Client: My target is a bacterial rhodanese-like domain-containing protein: MVVTSISRDEINSKLNKGEKIILVEALPKKYYDDMHLPGAINIPHDEVDRLAPQLLPDRSAEIIVYCASLPCPNSEIAAKRLMTLGYSNVKEYREGKQDWHEAGLPVVEQPR

The starting nanobody is: EVQLVESGGGLVQAGGSLRLSCVASGIGANTYYMAWYRQPPGNERDWVATIIFDGTGYADSVKGRFTVSRDNAKNTLYLQMNSLEPEDTATYYCWDIARQIWGQGTLVTVSS

This is the structural model for those sequences.
């Protein structure tokens, strides 16, 4: 099972064009609260089976799963679970939110 | 900051209808990623319905009786509840999925 990749620049282009994409952060809630992409929802990789039926009602929606960075396995795990559950348009942003943030794109952060 | 305020709860006889509202206010408020939950007396909060963009989903116990919708111009989320049963008695909460913000709730009591 191969998960299609999507780049930072393509995601940013889709957002600027107003395309209806769903960004999913596959990290635990504590890391999502610390920093995440604007508009992203949190579905930790080990909670996909429980949360996806409730939070992702459209099985055909364009879903982009990400985690922290390239070494982080969570986004591939979550994306494969979504595909197994019947989501037909799942992509992985492999470079993750570190890449997004280092490129100077806006993030949602909790104050320290 | 964004705040959510539910309204429209009350006492209704079994078989009746109510429409709940949830108004999102504050800088950057929107209703693109929203859900309804309910907490029956003495129980935990249960998922009721989700609306993300044009996609909607419902808990099995409310399918065909409840409809979630939104009016983006008013930043308002709605829950139309028809054919109410005593088991629908609960405090109903709206939840902003992406911001992880709860409203304060509105009580619905269904009498037999």
């Amino acid at each position: 099972m191969v998960v299609t990749s999507i780049s930072r620049d393509e995601i940013n282009s889709k957002l600027n064009k107003g395309e209806k994409i769903i960004l999913v952060e596959a990290l635990p809630k504590k890391y999502y609260d610390d920093m995440h992409l604007p508009g992203a929802i949190n579905i930790p990789h080990d909670e996909v089976d429980r949360l996806a039926p409730q939070l992702l009602p459209d099985r055909s929606a364009e879903i982009i799963v990400y985690c922290a960075s390239l070494p982080c396995p969570n986004s591939e795990i979550a994306a494969k679970r979504l595909m197994t559950l019947g989501y037909s348009n799942v992509k992985e942003y492999r470079e993750g939110k570190q890449d997004w943030h280092e490129a100077g794109l806006p993030v949602v952060e909790q104050p320290r | 900051e964004v705040q959510l305020v539910e309204s429209g709860g009350g006492l209704v006889q079994a078989g009746g209808s109510l429409r709940l509202s949830c108004v999102a206010s504050g800088i950057g408020a929107n209703t693109y990623y929203m859900a309804w939950y309910r907490q029956p007396p003495g129980n935990e909060r249960d998922w009721v319905a989700t609306i993300i963009f044009d996609g909607t989903g419902y808990a099995d116990s409310v399918k065909g009786r409840f409809t979630v919708s939104r009016d983006n111009a008013k930043n308002t989320l709605y829950l139309q509840m028809n054919s109410l049963e005593p088991e629908d008695t609960a405090t109903y909460y709206c939840w902003d999925i992406a911001r992880q913000i709860w409203g304060q709730g509105t009580l619905v009591t269904v009498s037999s």

How does it sit?

Consultant: All structures and binding changes here are computed predictions, not measurements. Numbering runs sequentially along each chain. The binder's Tyr33, Ile52 and Ile97 cover a hydrophobic patch formed by target Ile22, Ile41 and Leu55. Around it, CDR2 reaches target Lys20 and Pro57, CDR3 meets target Lys29 and Tyr32, and framework Trp47 rests on target Gln54.

Client: What does Gln100Tyr do in CDR3?

Consultant: Gln100 hydrogen-bonds to target Lys29 and lies against target Tyr32. The mutation is predicted to weaken binding sharply. Tyrosine only leans on Lys29, so the amide's hydrogen bond probably matters.

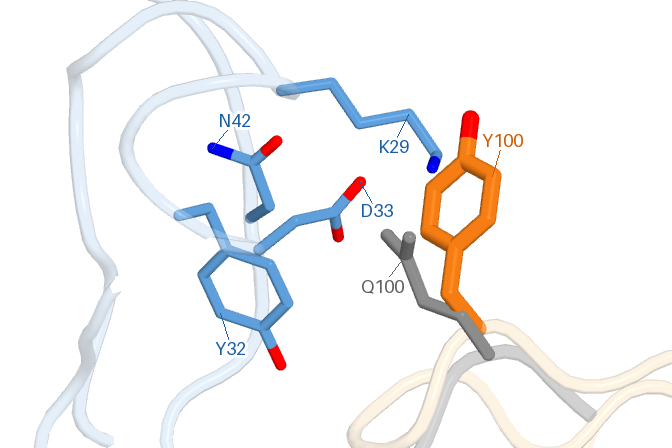
Gln100Tyr near target Lys29 and Tyr32, with the old side chain gray, the new one orange and target residues blue. Each close-up shows one of several predicted models, with close polar atoms joined by dashes; only those that persist from model to model count as bonds in the text.

Client: And Phe53Leu + Gly57Ala in CDR2?

Consultant: Phe53 rests on target Lys20 and Ile22, while Gly57 grazes target Pro57. Predicted binding is greatly reduced, and the mutant has no reliable placement. Losing the ring or crowding the glycine's position could be responsible.

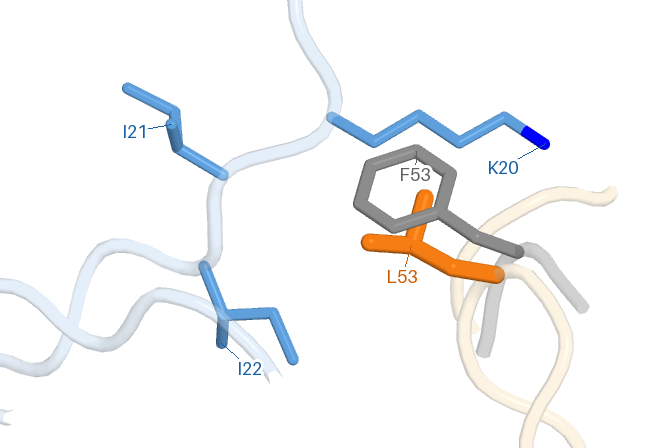
Phe53Leu beside target Lys20, Ile21 and Ile22.

Client: What about Tyr33Gly + Ile97Phe + Ala98Leu?

Consultant: Tyr33 contacts target Ile41, and Ile97 contacts target Ile41 and Leu55. Ala98 touches target Gly39 and hydrogen-bonds through its backbone to target Tyr32. This combination is predicted to weaken binding severely. Its position is uncertain, and no single mutation can be blamed.

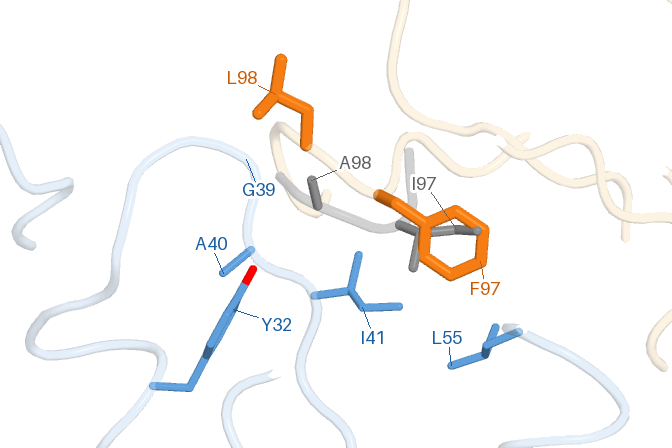
Ile97Phe + Ala98Leu overlaid on the earlier pose, near target Tyr32, Gly39, Ile41 and Leu55.

Client: How does Phe53Trp + Gly55Ala fare?

Consultant: Phe53 lies on target Lys20 and Ile22; Gly55 skims target Pro57 and Asp58. Predicted binding is improved, making this the incumbent, the best design so far. Trp53 keeps Lys20 and, along with Tyr33, hydrogen-bonds to the backbone of target Ile21, while Ala55 meets Asp58. Tryptophan may help by offering a broad ring with a hydrogen-bond donor.

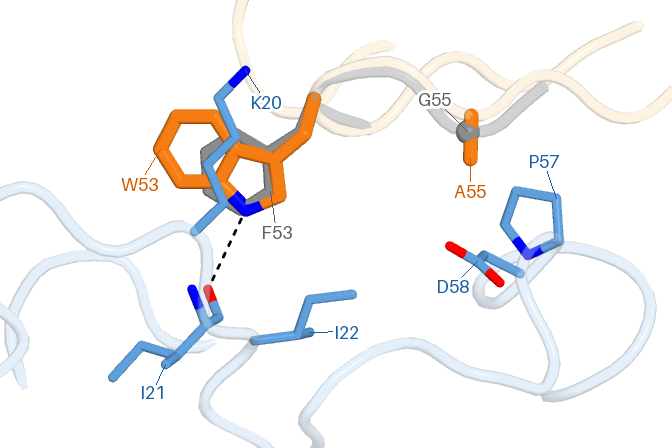
Phe53Trp + Gly55Ala with target Lys20, Ile21, Ile22, Pro57 and Asp58.

Client: Suppose we add Ala98Pro to that?

Consultant: Ala98 has its backbone bond to target Tyr32 and touches target Gly39. Predicted binding is essentially unchanged, so the incumbent stays. Proline keeps both contacts and adds target Ile41, but Trp53 loses its bond to target Ile21, perhaps offsetting the gain.

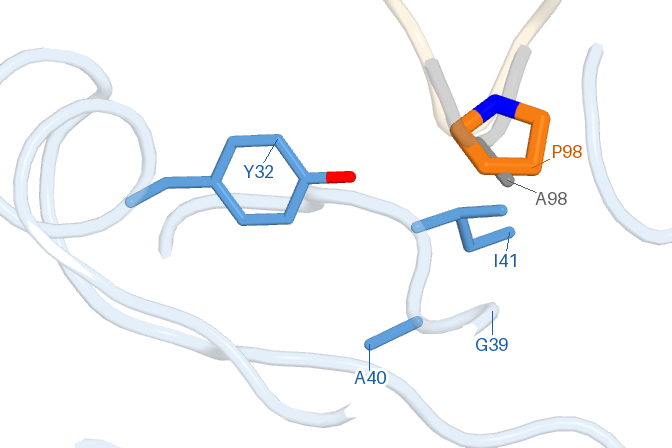
Ala98Pro among target Tyr32, Gly39 and Ile41.

Client: What happens with the reversion Ala55Gly?

Consultant: Ala55 sits against target Asp58. Predicted binding stays about level, and the incumbent keeps its alanine. Glycine only brushes target Pro57 and Asp58, while Trp53 picks up target Ile22. This suggests that tryptophan supplied the earlier improvement.

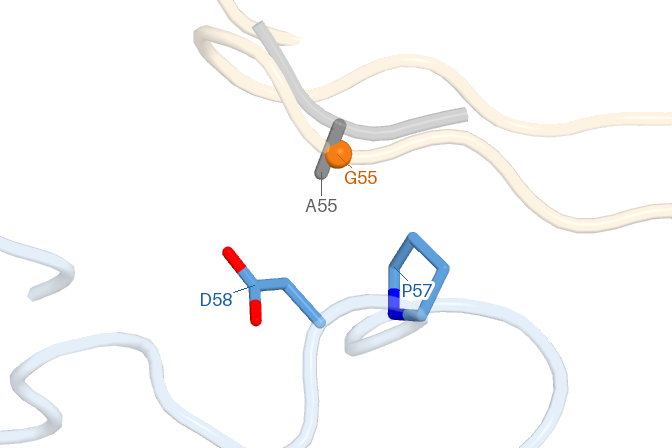
Ala55Gly next to target Pro57 and Asp58.

Client: And Gln100Leu?

Consultant: Gln100 bonds to target Lys29 and rests on target Tyr32. Leucine is predicted to weaken binding substantially. It touches both but cannot hydrogen-bond, and Ala98 loses target Gly39. Framework Tyr37 gains a bond to target Gln54, apparently too little to compensate. As with tyrosine, contact alone seems no substitute for the amide.

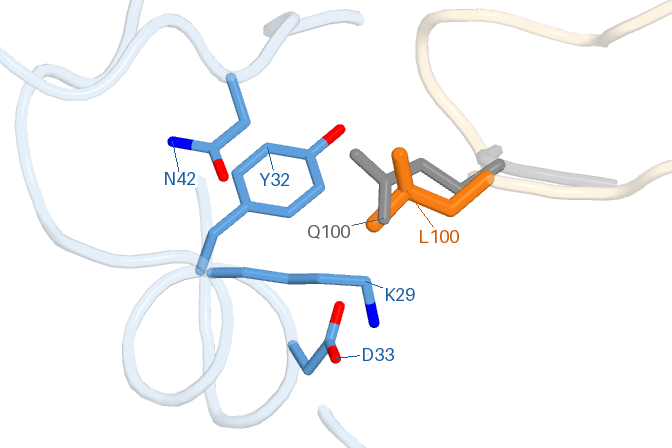
Gln100Leu facing target Lys29 and Tyr32.

Client: What of Thr50Gln + Thr56Val?

Consultant: Thr50 hydrogen-bonds to the backbone of target Gln54 and contacts target Leu55 and Pro57; Thr56 just reaches Pro57. Predicted binding is heavily reduced, with no dependable binding arrangement. Glutamine may be too long for that close backbone bond, though valine could contribute.

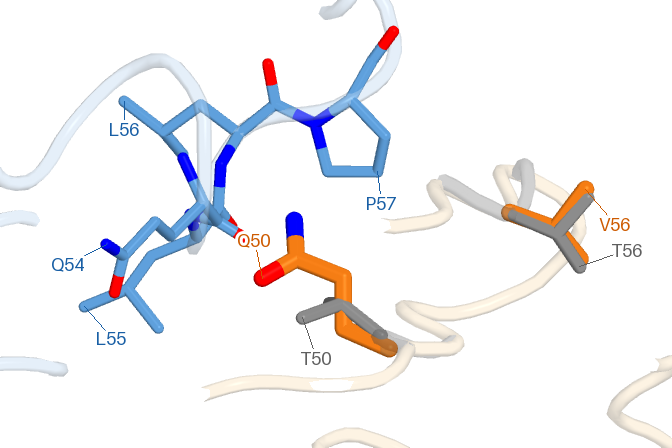
Thr50Gln + Thr56Val overlaid on the earlier pose, by target Gln54, Leu55 and Pro57.

Client: How about Ala98Gly?

Consultant: Ala98 meets target Gly39 and bonds to target Tyr32. Removing its methyl is predicted to weaken binding greatly. Glycine's backbone bonds to target Tyr32 and His36, but the Gly39 contact disappears. Since alanine and proline both fit, the loop probably benefits from some stiffness and a compact side chain.

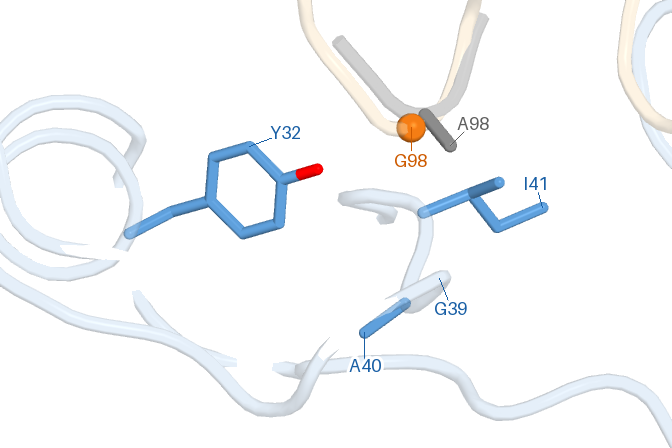
Ala98Gly near target Tyr32, Gly39 and Ile41.

Client: And Gly57Glu + Ile97Phe + Gln100Leu?

Consultant: Gly57 grazes target Pro57, Ile97 covers target Ile41 and Leu55, and Gln100 engages target Lys29 and Tyr32. Predicted binding is much reduced, and the mutant cannot be placed with confidence. Leu100 is already costly alone, so this says little about the other mutations.

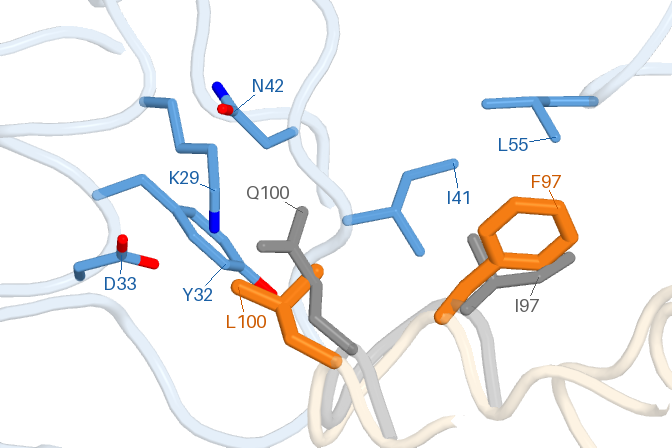
Gln100Leu + Ile97Phe overlaid on the earlier pose, with target Lys29, Tyr32, Ile41 and Leu55.

Client: What does Trp95Met + Ala98Thr give?

Consultant: Trp95 lightly touches target Leu55, and Ala98 contacts target Tyr32 and Gly39. The pair is predicted to weaken binding by a wide margin. Thr98 keeps alanine's contacts, but Met95 makes no lasting one. Ile52 also loses target Ile22, and Trp53 its bond to target Ile21, so either mutation may shift how the binder sits.

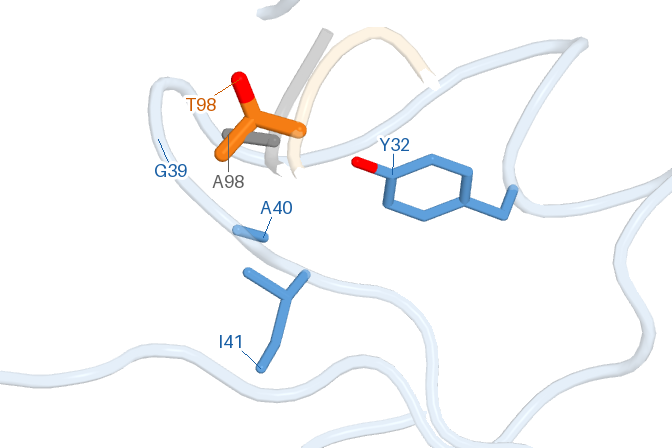
Ala98Thr beside target Tyr32 and Gly39.

Client: What about Thr50Ile + Gln100Glu?

Consultant: Thr50 bonds to the backbone of target Gln54, and Gln100 to target Lys29. Predicted binding is sharply reduced, leaving no trustworthy pose. Glutamate could in principle pair with lysine, but isoleucine removes the hydroxyl at 50, and their effects cannot be separated.

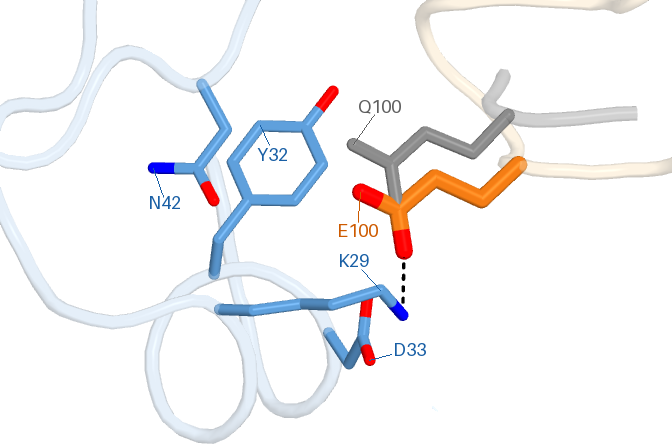
Gln100Glu near target Lys29, Tyr32 and Asp33.

Client: And Ile52Val?

Consultant: Ile52 lies against target Ile22. Valine is predicted to strengthen binding, and this mutant becomes the incumbent. Val52 touches target Ile22 and Pro57, while Tyr33 and Trp53 both gain contact with Ile22. Trimming one carbon probably lets the neighbouring rings settle closer.

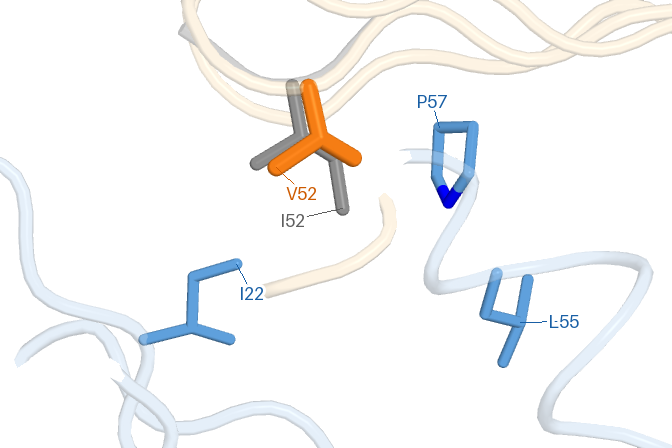
Ile52Val with target Ile22, Leu55 and Pro57.

Client: How does Trp53Val + Ile97Val compare?

Consultant: Trp53 contacts target Lys20 and Ile22 and bonds to the backbone of target Ile21; Ile97 covers target Ile41 and Leu55. Predicted binding is far reduced, with no clear docking position. Shrinking both plausibly leaves too much hydrophobic surface uncovered, though their shares are unknown.

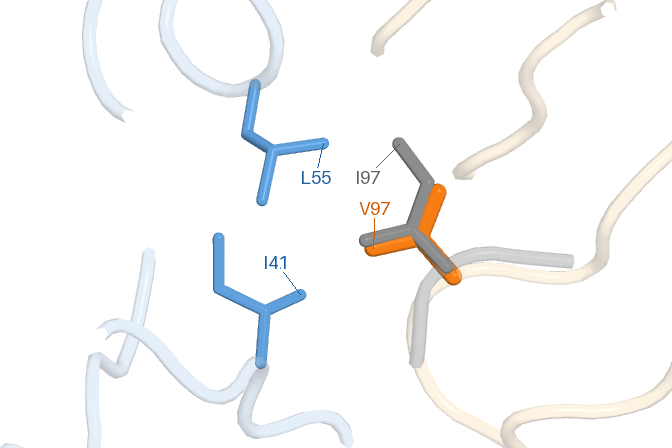
Ile97Val beside target Ile41 and Leu55.

Client: What about Gly28Ile + Thr31Ile + Ala98Pro?

Consultant: Gly28 and Thr31, in CDR1, have no persistent target contact, and Ala98 now has just its backbone bond to target Tyr32. Predicted binding is improved, giving a new incumbent. Pro98 gives up that bond and rests on target Gly39 and Ile41, while neither isoleucine engages the target. Tyr33 bonds to the backbone of target Leu55 instead of Ile21; Trp53 loses its Ile21 bond, and Val52 leaves target Ile22. Proline alone was neutral in an earlier design, so the contacts don't settle which mutation helps.

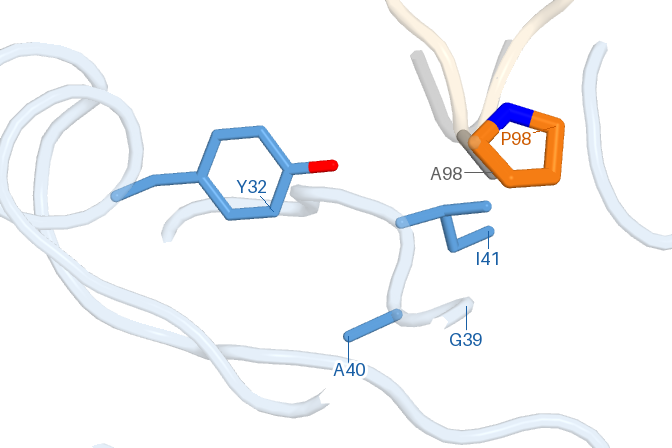
Ala98Pro with target Tyr32, Gly39 and Ile41.

Client: And Thr56Ile + Pro98Phe?

Consultant: Thr56 skims target Pro57, and Pro98 sits on target Gly39 and Ile41. Together the mutations are predicted to weaken binding severely, and the placement becomes unreliable. Phenylalanine may be too bulky so near the target's backbone, but isoleucine could share the blame.

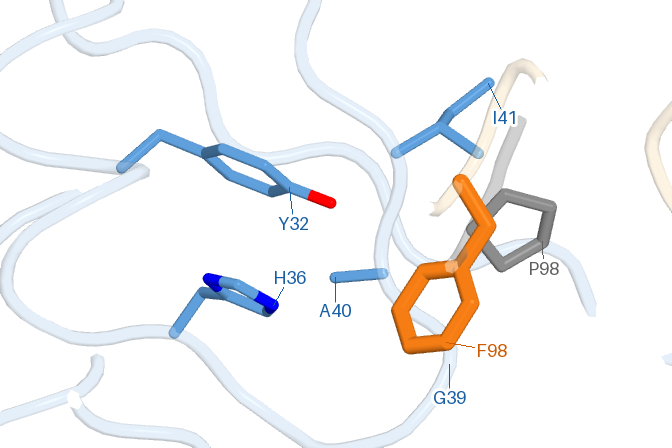
Pro98Phe near target Tyr32, His36, Gly39 and Ile41.

Client: What does Thr50Pro + Thr56Gly do?

Consultant: Thr50 bonds to the backbone of target Gln54 and touches target Pro57, which Thr56 also brushes. Predicted binding is greatly reduced, with no well-defined pose. Proline removes the hydroxyl and may distort the binder's strand, while glycine could loosen the loop.

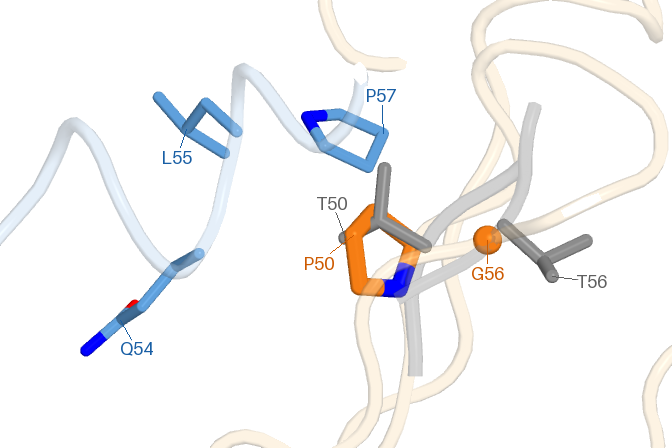
Thr50Pro + Thr56Gly overlaid on the earlier pose, by target Gln54, Leu55 and Pro57.

Client: Which design comes out best overall?

Consultant: The one carrying Gly28Ile + Thr31Ile + Ile52Val + Phe53Trp + Gly55Ala + Ala98Pro. Its interface is confidently modelled, and predicted binding is greatly improved over the start. Its sequence is: EVQLVESGGGLVQAGGSLRLSCVASGIIANIYYMAWYRQPPGNERDWVATIVWDATGYADSVKGRFTVSRDNAKNTLYLQMNSLEPEDTATYYCWDIPRQIWGQGTLVTVSS

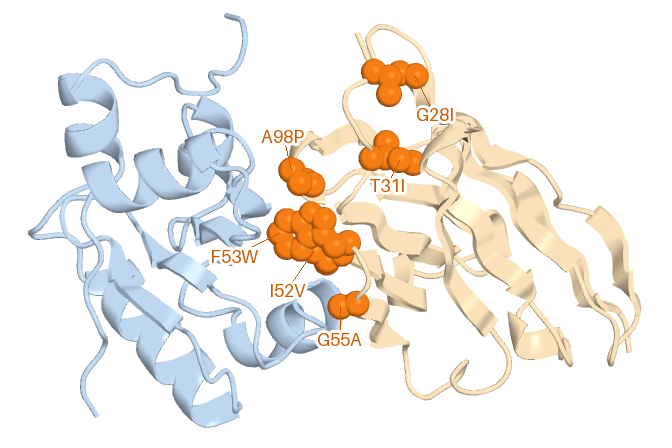
The final complex, with the target pale blue, the binder pale orange and side chains that differ from the start as orange spheres.

Client: So what does this target want from a binder?

Consultant: The predictions favor close hydrophobic cover with polar anchors around it. The binder's Tyr33 and Ile97 cover target Ile22, Ile41 and Leu55, while Trp53 spreads over target Lys20, Ile21 and Ile22. Position 52 prefers valine to isoleucine, and position 98 suits compact alanine or proline near target Gly39. Gln100 supplies an amide for target Lys29, and Thr50, Tyr37 and Trp47 hydrogen-bond to target Gln54. Position 55 accepts alanine or glycine.

The predictions argue most directly against tyrosine or leucine at 100 and glycine at 98. Replacing Thr50 or Ile97, dropping the aromatic ring at 53 and putting bulk at 98 also look unfavorable, though that evidence comes only from combined mutations.